User: The target is a PepSY domain-containing protein from Chlorobiales, possibly just one domain of it: MKEKPIVDLKEAAQKALDHFYHVSKDAGYQNVAIEEIEKSENGEFWNVTIGYDAPTTDSVYSLSATARRFKILKVDILTEEVVSMKIRTFG

The starting antibody Fv, with its heavy chain (HC) and light chain (LC) each numbered sequentially, is: VH: DVQLVESGGGLVQPGGSRKLSCAASGFTFSKYHMHWVRQAPEKGLEWVAYIIHKTGFSYYADTVKGRFTISRDNPKNTLFLQMTSLRSEDTAMYYCARSPSSYIDQTFYMDVWGAGTTVTVSS VL: DIQLTQSPASLAVSLGQRVTISCRASESLDSHIFSTFQWYQQKPGQPPKLLIYAIDNLESGVPARFSGSGSGTDFSLNIHPVEEDDIAMYFCQQGTLNKATFGGGTKLEIK

Backbone model:
């Protein structure tokens, strides 16, 4: 059985961003940035934390009102597939 | 041959609008991020905006945010810059440029540039 | 935004000499995820041309007499030996994920 190539950190970052852009294209998010990248504890995934500005419910009185939100995306090191995208909170 | 050709420059009054185009050929347009970079007389280069190889997401220099809109038509291999509320400080040669999209740290490797088109904002 | 300060603004050297162009960033690029650093050459009447990418990698077709170095806040472009074809403006450029800035440029002349 041949060993598959391992997805490096830069490929994982680009894959996570591409996935985020695809699923979020209509959400009005701005200022998308990669905040953190680290391997999962079991070594099978890259955990990519993406930050972005999201519109708030107060937008009726302020068209520029936003709040910073975060998602964590798991990228499989062997397949390059994004296997989950979950809300990340700090604290 | 990889080629980028800008058009749509010219003289415009302050407060006016103008739309620039950049025609791409010789490469797979939809696999590249695209940029506008400008160069004013007696000044250096200023990055203006980029749009990812997909539609819908773009980034702007603070000096043009809210006034300029970058867009692309991948089927037609064309990049655009819609400029509004033009000011005298927007007078410049406007270049389009491409960058690779395969790796995140290549976003600003502007490896091919067009010859530019001049926008002059004068009353 | 990260400002880049190039020095000198202009210089004139004899053919065959060594030139070092400096570029200083207003903050360390080491603290920015996926930060990158490039050098561009712009000959009179022409668009900019990528010379060096990712600090010290020569773009295809660029002569080996060009080299780049640096880290943190301090970056350099070296040209040795200088040839007549090198008369140009030189610009440094940094990029983060969402934004880029250029240095003010350095004019190189042959005396």
């Amino acid at each position: 059985m041949k060993e598959k190539p391992i997805v490096d950190l830069k490929e994982a970052a680009q894959k996570a961003l591409d996935h985020f852009y695809h699923v979020s294209k209509d959400a009005g998010y701005q200022n998308v940035a990669i905040e953190e990248i680290e391997k999962s504890e079991n070594g099978e995934f890259w955990n990519v934390t993406i930050g972005y500005d999201a519109p708030t419910t107060d937008s009726v009185y302020s068209l520029s009102a936003t709040a910073r939100r975060f998602k964590i995306l798991k990228v499989d090191i062997l397949t390059e597939e994004v296997v989950s995208m979950k809300i990340r909170t700090f604290g | 041959d990889v080629q980028l050709v800008e058009s749509g420059g010219g003289l415009v009054q302050p407060g006016g609008s103008r739309k620039l185009s950049c025609a791409a050929s010789g490469f797979t347009f939809s696999k590249y991020h695209m940029h506008w970079v400008r160069q004013a007389p007696e000044k250096g280069l200023e990055w203006v905006a980029y749009i990812i190889h997909k539609t819908g997401f773009s980034y702007y220099a603070d000096t043009v945010k809210g006034r300029f809109t970058i867009s692309r038509d991948n089927p037609k291999n064309t990049l655009f810059l819609q400029m509004t509320s033009l000011r005298s400080e927007d007078t410049a040669m406007y270049y389009c440029a491409r960058s690779p999209s395969s790796y995140i740290d290549q976003t600003f490797y502007m490896d091919v540039w067009g010859a530019g088109t001049t926008v002059t904002v004068s009353s | 935004d990260i400002q880049l300060t190039q020095s000198p603004a202009s210089l004139a050297v004899s053919l065959g000499q060594r030139v070092t162009i400096s570029c200083r960033a207003s903050e360390s690029l080491d603290s920015h995820i996926f930060s990158t650093f490039q050098w561009y050459q712009q000959k009179p009447g022409q668009p900019p041309k990528l010379l060096i990418y990712a600090i010290d990698n020569l773009e295809s077709g660029v002569p080996a007499r060009f080299s780049g170095s640096g880290s943190g806040t301090d970056f350099s472009l070296n040209i040795h030996p200088v040839e007549e074809d090198d008369i140009a403006m030189y610009f440094c450029q940094q990029g983060t994920l969402n934004k880029a800035t250029f240095g003010g440029g350095t004019k190189l002349e042959i005396k």

Model: All structures and binding effects here are computed predictions, not experimental findings.

User: The first candidate is HC Phe57→Leu + HC Ile104→Val + LC Leu97→Glu. On the target, HC Phe57 touches Tyr21, Ser24, Lys25 and Val32; HC Ile104 touches Ala13, Leu17 and Ile34; and LC Leu97 touches Leu17 and Ala33. What happens?

Model: It is predicted to bind worse than the start, which remains the current lead. No reliable pose emerges. Shrinking two hydrophobic side chains and putting a charge beside target Leu17 could each weaken the packing.

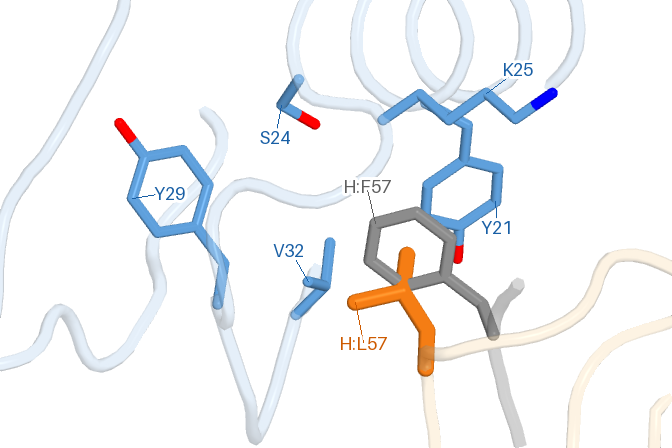
HC Phe57→Leu is shown near target Tyr21, Ser24, Lys25 and Val32, with the old side chain gray, the new one orange and target residues blue. The close-ups each come from a single predicted structure, whose polar contacts are dashed; the text counts only contacts that most of the models share.

User: What about HC His53→Asn + LC Ile33→Trp? The histidine grazes target Asp18, and the isoleucine grazes target Ile34 and Glu35.

Model: This pair underperforms in silico and is dropped. Its placement is uncertain, and such faint original contacts don't explain the loss.

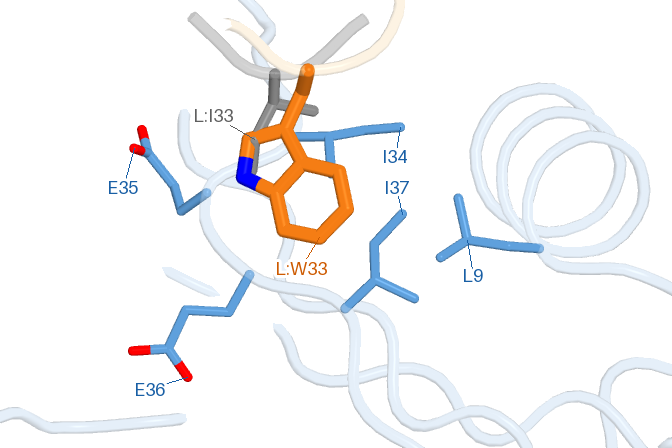
LC Ile33→Trp is shown beside target Leu9, Ile34, Glu35, Glu36 and Ile37.

User: Next is HC Asp105→Asn + LC Phe34→Ile. The aspartate forms a salt bridge with target Lys10, and the phenylalanine rests against target Leu9, Lys10, Ala13 and Ile34.

Model: Predicted binding is far weaker, with no dependable pose. Asparagine lacks the charge for a salt bridge, and isoleucine lacks the ring's broad face. Either or both may loosen the hold around target Lys10.

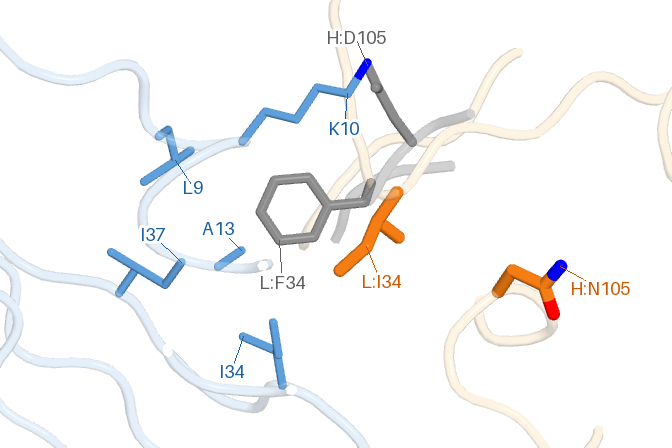
LC Phe34→Ile + HC Asp105→Asn are shown with target Leu9, Lys10, Ala13, Ile34 and Ile37.

User: How does HC Lys54→Asp + HC Ser102→Pro + HC Tyr103→Asp fare? The lysine has no lasting target contact, and the serine brushes target Gln14. The tyrosine lies against target Lys10 and Glu11, hydrogen bonding to the latter.

Model: Predicted binding is about the same, so the current lead stays. HC Asp54 remains free of the target, while HC Pro102 and HC Asp103 only skim target Gln14. The tyrosine's contacts seem dispensable, unless the other mutations compensate.

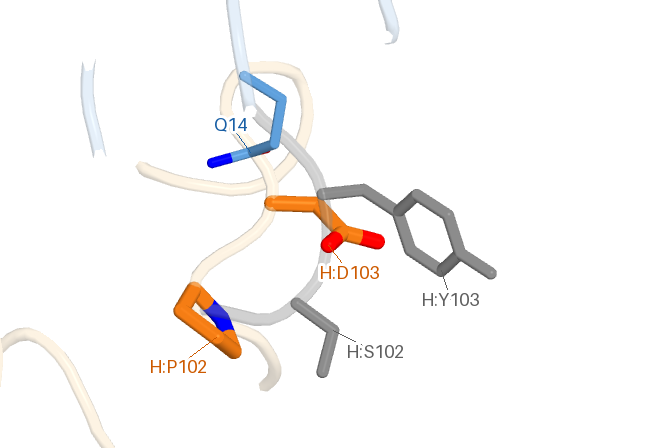
HC Tyr103→Asp + HC Ser102→Pro are shown near target Gln14, with the old binder laid onto the new pose.

User: Consider HC Ser101→Asn + LC Phe34→Tyr + LC Leu97→Val. The serine brushes target Gln14, the phenylalanine covers the patch around target Leu9 and Ile34, and the leucine meets target Leu17 and Ala33.

Model: The combination is predicted to impair binding greatly and yields no trustworthy pose. Tyrosine may push a hydroxyl into a largely nonpolar patch, and valine has less reach than leucine, but their effects can't be separated from the asparagine's.

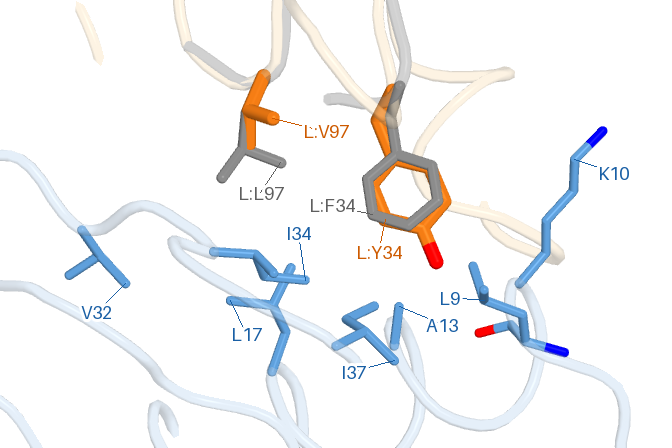
LC Phe34→Tyr + LC Leu97→Val are overlaid on the earlier pose, near target Leu9, Ala13, Leu17 and Ile34.

User: And HC Ser101→Thr + LC Ile33→Val? The old residues make only glancing contact, serine with target Gln14 and isoleucine with target Ile34 and Glu35.

Model: It is predicted to bind worse, and its position on the target is unresolved. The contacts offer no clear explanation.

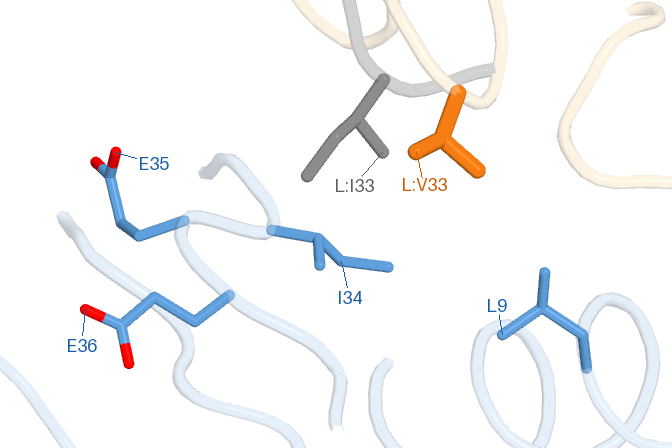
LC Ile33→Val is shown beside target Leu9, Ile34, Glu35 and Glu36.

User: What about HC Ser101→Asp + HC Asp105→Ser? HC Ser101 skims target Gln14, while HC Asp105 pairs with target Lys10.

Model: This candidate underperforms in silico, without a settled pose. Serine cannot keep the salt bridge, and an acid elsewhere in the loop apparently doesn't substitute. Changing HC Ser101 may also carry its own cost.

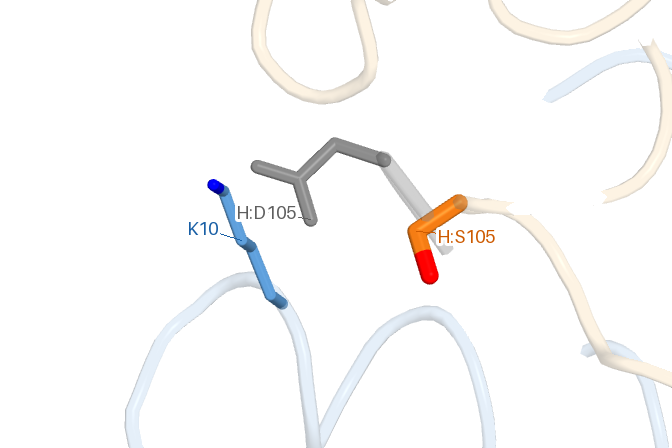
HC Asp105→Ser is shown next to target Lys10.

User: Next comes HC Ile52→Ala + HC Phe57→His + LC Phe34→Arg. Both HC residues lean on target Tyr21, with HC Phe57 also reaching target Ser24, Lys25 and Val32. LC Phe34 touches target Leu9, Lys10, Ala13 and Ile34.

Model: Predicted binding is much weaker, and no convincing pose forms. The HC mutations probably reduce hydrophobic cover on target Tyr21, while arginine would bring positive charge close to target Lys10. The start remains the current lead.

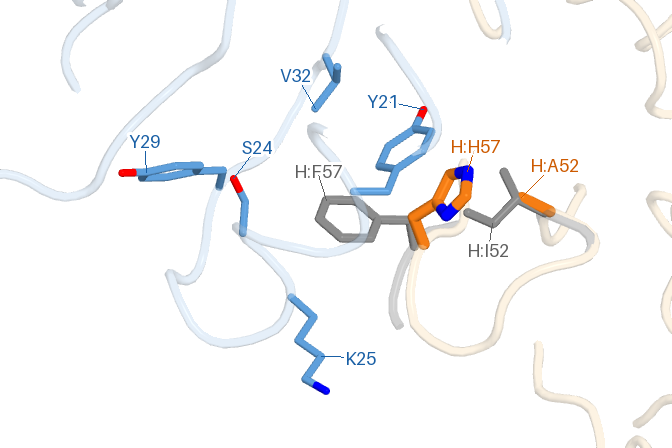
HC Phe57→His + HC Ile52→Ala are overlaid on the earlier pose, near target Tyr21, Ser24, Lys25 and Val32.

User: How about HC Tyr59→Phe + LC Ile33→Trp? The tyrosine hydrogen bonds to target Tyr21, and the isoleucine grazes target Ile34 and Glu35.

Model: The pair is predicted to improve binding and becomes the current lead. HC Phe59 trades the hydrogen bond for packing against target Tyr21 and Val32, and LC Leu97 also reaches that valine. LC Trp33 spreads over target Leu9, Ile34 and Ile37. Broader nonpolar contact is a plausible reason, though the same tryptophan appeared in a weaker candidate and evidently isn't enough in every setting.

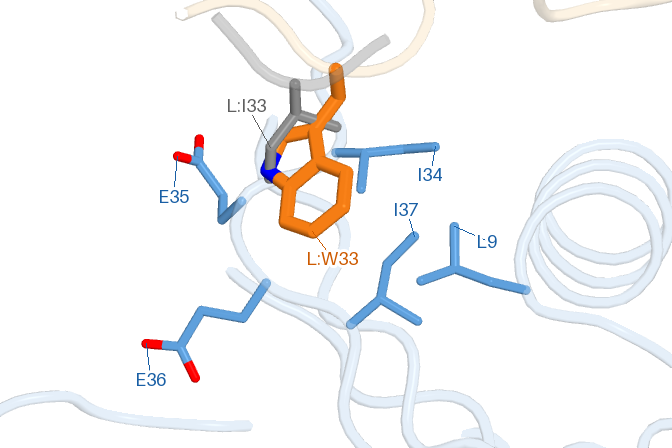
LC Ile33→Trp is shown with target Leu9, Ile34, Glu35, Glu36 and Ile37.

User: From there, what about HC Ile52→Gly + HC Thr55→Gln + HC Phe57→Val + HC Phe59→Trp? All sit by target Tyr21. The threonine lightly touches it along with target His22 and Lys25. HC Phe57 also meets target Ser24, Lys25 and Tyr29, and HC Phe59 meets target Val32.

Model: It is predicted to bind far worse than the current lead and has no reliable pose. Glycine and valine remove bulk while glutamine and tryptophan add it elsewhere, probably spoiling the fit around target Tyr21.

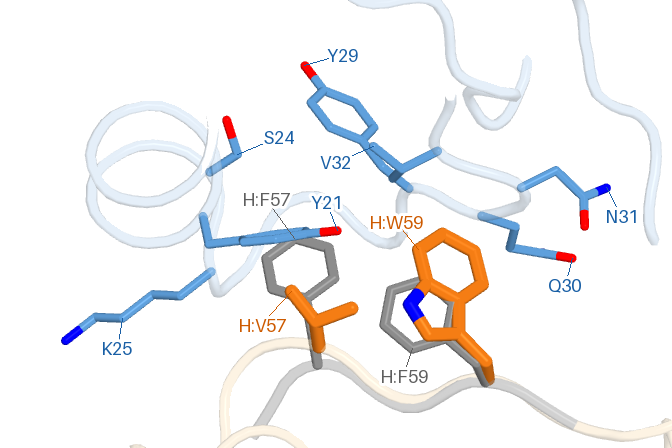
HC Phe57→Val + HC Phe59→Trp are overlaid on the earlier pose, near target Tyr21, Ser24, Lys25, Tyr29 and Val32.

User: Then HC Thr55→Ser + LC Trp33→Ile? The threonine brushes target Tyr21, His22 and Lys25, and the tryptophan covers target Leu9, Ile34 and Ile37.

Model: Predicted binding is essentially unchanged, and the current lead is kept. HC Ser55 grazes target Lys25, and LC Ile33 meets target Leu9 and Lys10. LC Phe34 loses target Leu9 and Ile37, and LC Leu97 loses target Val32. Unless serine compensates, the tryptophan adds little here, hinting that HC Phe59 mattered more in the earlier gain.

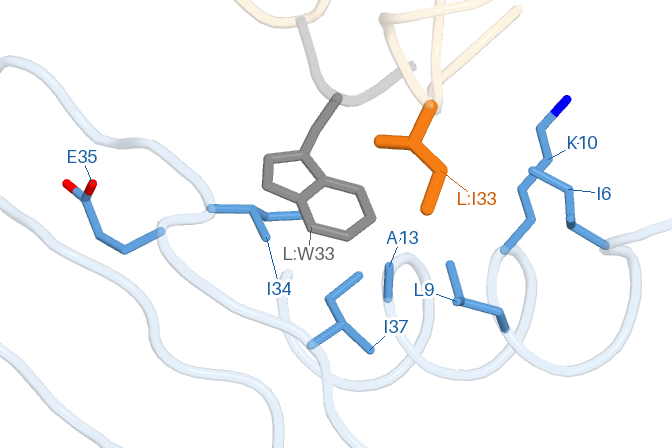
LC Trp33→Ile is shown among target Leu9, Lys10, Ile34 and Ile37.

User: What about HC Thr55→Asn + LC Trp33→Ile, replacing that same threonine near target Tyr21 and tryptophan on target Leu9, Ile34 and Ile37?

Model: This version underperforms in silico. HC Asn55 grazes target Lys25, LC Ile33 retains target Leu9, and the same neighboring contacts disappear, although the HC Ser102 backbone gains a hydrogen bond to target Gln14. Only HC position 55 differs from the previous candidate, so serine appears to suit it better than the bulkier asparagine.

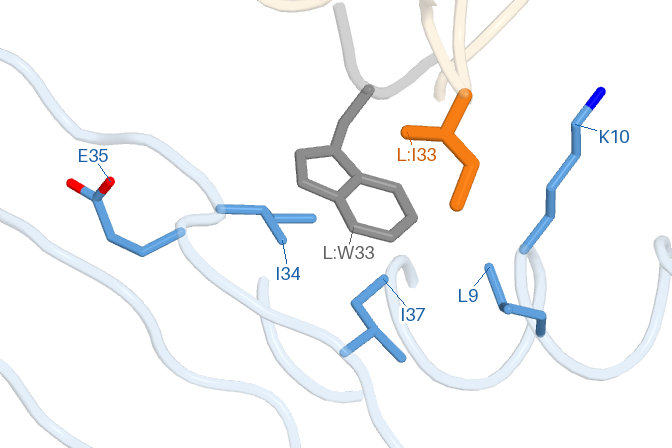
LC Trp33→Ile is shown near target Leu9, Lys10, Ile34, Glu35 and Ile37.

User: Next is HC Ile52→Thr + HC Ser102→Asp + HC Ile104→Pro. HC Ile52 rests on target Tyr21, HC Ser102 skims target Gln14, and HC Ile104 touches target Ala13 and Leu17.

Model: It strongly outperforms the current lead in silico and replaces it. HC Thr52 keeps the contact with target Tyr21, HC Asp102 brushes target Lys10, Glu11 and Gln14, and HC Pro104 nestles against target Lys10, Ala13, Gln14 and Leu17. HC His53 gains a hydrogen bond to target Asp18, HC Thr55 settles on target His22, and HC Tyr103 meets target Lys10, while LC Leu97 loses target Val32. Proline may stiffen the loop in a shape that fits the helix, though no mutation can be credited alone.

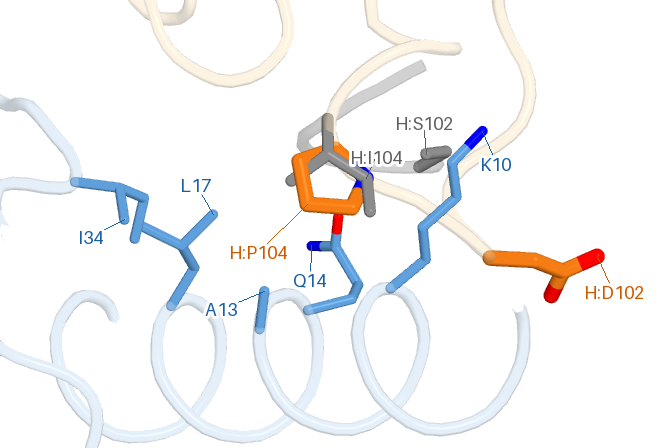
HC Ile104→Pro + HC Ser102→Asp are shown with target Lys10, Ala13, Gln14, Leu17 and Ile34.

User: What does HC His53→Arg + HC Pro104→Ser do? The histidine hydrogen bonds to target Asp18, and the proline sits on the helix between target Lys10 and Leu17.

Model: It is predicted to impair binding severely, leaving no dependable pose. Serine gives up proline's rigidity and nonpolar surface. Arginine could in principle pair with the aspartate, but may be too long here.

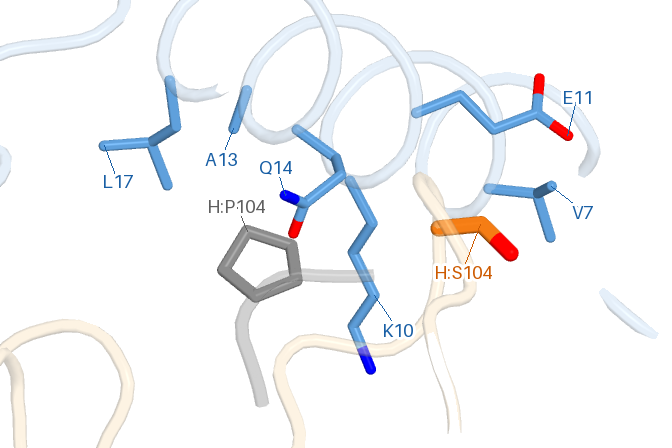
HC Pro104→Ser is overlaid on the earlier pose, near target Lys10, Ala13, Gln14 and Leu17.

User: And HC Thr55→Arg + LC Leu97→Pro? The threonine contacts target Tyr21 and His22, and the leucine contacts target Leu17 and Ala33.

Model: Predicted binding is weaker, so both are discarded. Neither new residue keeps a lasting hold on the target, though LC Trp33 gains a hydrogen bond to the target Glu35 backbone. Arginine is probably too large for its spot, and proline too short to replace leucine.

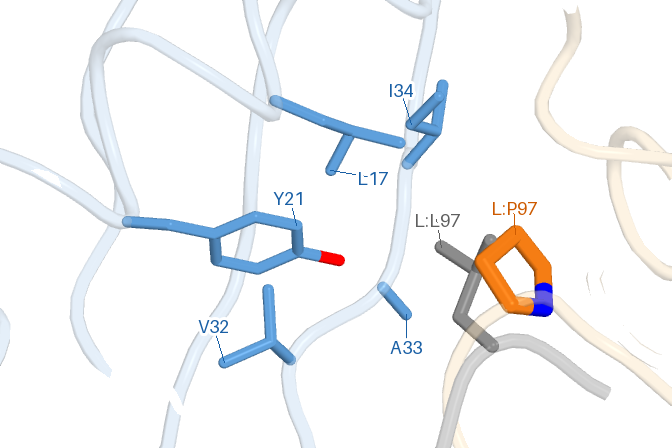
LC Leu97→Pro is shown near target Leu17, Tyr21, Val32, Ala33 and Ile34.

User: How about HC His53→Asn + HC Lys54→Glu + HC Tyr109→Arg + LC Leu29→Ile? The histidine lies against target Asp18 and hydrogen bonds to it, and the others have no persistent target contact.

Model: This candidate is predicted to bind better and becomes the current lead. HC Asn53 only grazes target Asp18, which HC Thr55 now contacts, and the other new residues stay clear of the target. The contacts don't explain the gain, which might come from loop shape or overall charge.

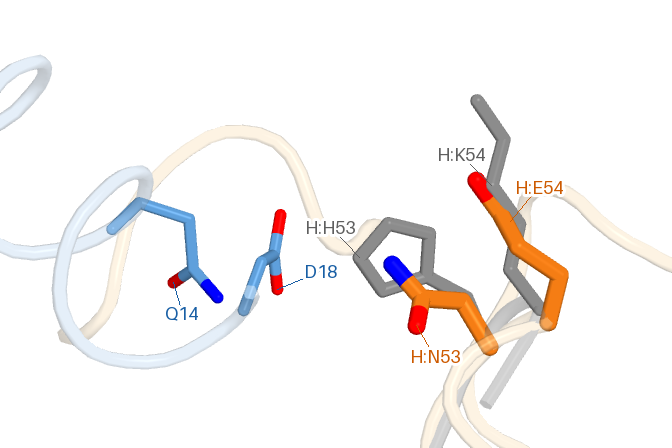
HC His53→Asn + HC Lys54→Glu are shown near target Gln14 and Asp18.

User: What about HC Asn53→His + HC Pro104→Ile + HC Phe108→Asn + LC Trp33→Ile? The asparagine grazes target Asp18, and the proline meets target Lys10, Ala13, Gln14 and Leu17. The phenylalanine has no lasting target contact, and the tryptophan covers target Leu9, Ile34 and Ile37.

Model: It is predicted to bind far worse, so the current lead stands. HC His53 regains its hydrogen bond, and HC Ile104 keeps the proline's partners while adding a backbone hydrogen bond to target Lys10. LC Ile33 retains only target Ile34, LC Phe34 loses target Ile37, and framework HC Lys65 loses a hydrogen bond to target Gln30. HC Asn108 stays off the target. Lost packing or altered loop support may outweigh the new bonds.

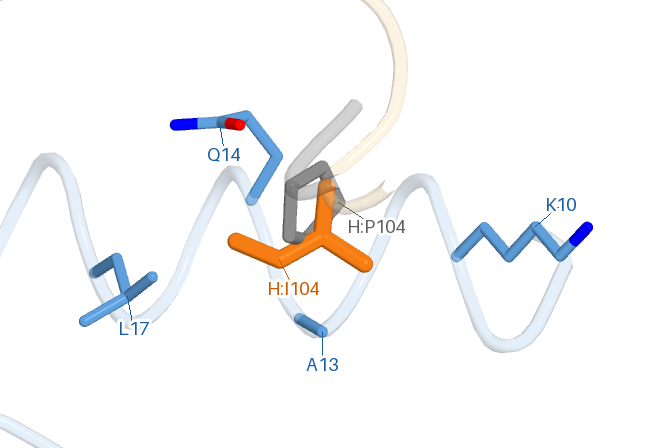
HC Pro104→Ile is shown against target Lys10, Ala13, Gln14 and Leu17.

User: Which design is best overall?

Model: The current lead, which has a confidently modelled interface and is predicted to bind far better than the start. It carries HC Ile52→Thr + HC His53→Asn + HC Lys54→Glu + HC Tyr59→Phe + HC Ser102→Asp + HC Ile104→Pro + HC Tyr109→Arg + LC Leu29→Ile + LC Ile33→Trp.

Its sequence is: VH: DVQLVESGGGLVQPGGSRKLSCAASGFTFSKYHMHWVRQAPEKGLEWVAYITNETGFSFYADTVKGRFTISRDNPKNTLFLQMTSLRSEDTAMYYCARSPSDYPDQTFRMDVWGAGTTVTVSS VL: DIQLTQSPASLAVSLGQRVTISCRASESIDSHWFSTFQWYQQKPGQPPKLLIYAIDNLESGVPARFSGSGSGTDFSLNIHPVEEDDIAMYFCQQGTLNKATFGGGTKLEIK

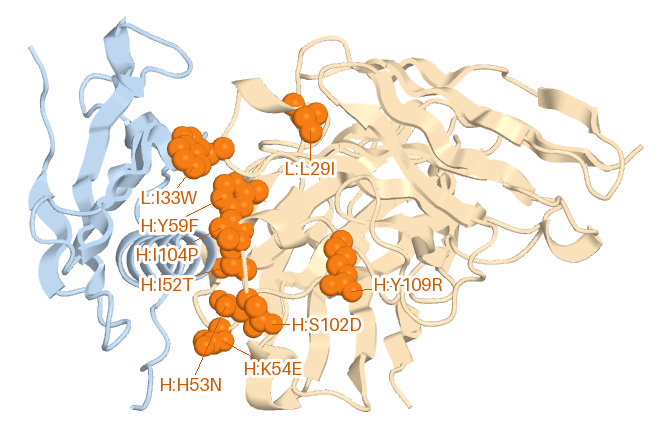
The whole final complex shows the target in pale blue, the binder in pale orange and the side chains that differ from the start as orange spheres.

User: What does this target want from a binder?

Model: The predictions favor nonpolar packing across its helix and neighboring strand. HC Phe57 and HC Phe59 cover target Tyr21 and Val32, with compact threonines at HC 52 and 55 alongside. HC Pro104 fits against target Ala13 and Leu17, LC Leu97 meets target Leu17 and Ala33, and LC Phe34 covers target Leu9, Ala13 and Ile34. LC Trp33 extends that patch but seems less essential.

The favored polar anchor is the acidic HC Asp105, paired with target Lys10. LC Asn98 also hydrogen bonds to the target Val32 backbone, and HC Lys65 to target Gln30, though neither is tested by mutation. The side-chain hydrogen bonds from HC 53, 59 and 103 appear expendable.

The predictions argue against replacing HC Phe57, LC Phe34, LC Leu97, HC Pro104 or HC Ser101, removing the charge at HC 105, or enlarging HC 55. Because every candidate combines mutations, most of these preferences remain inferences.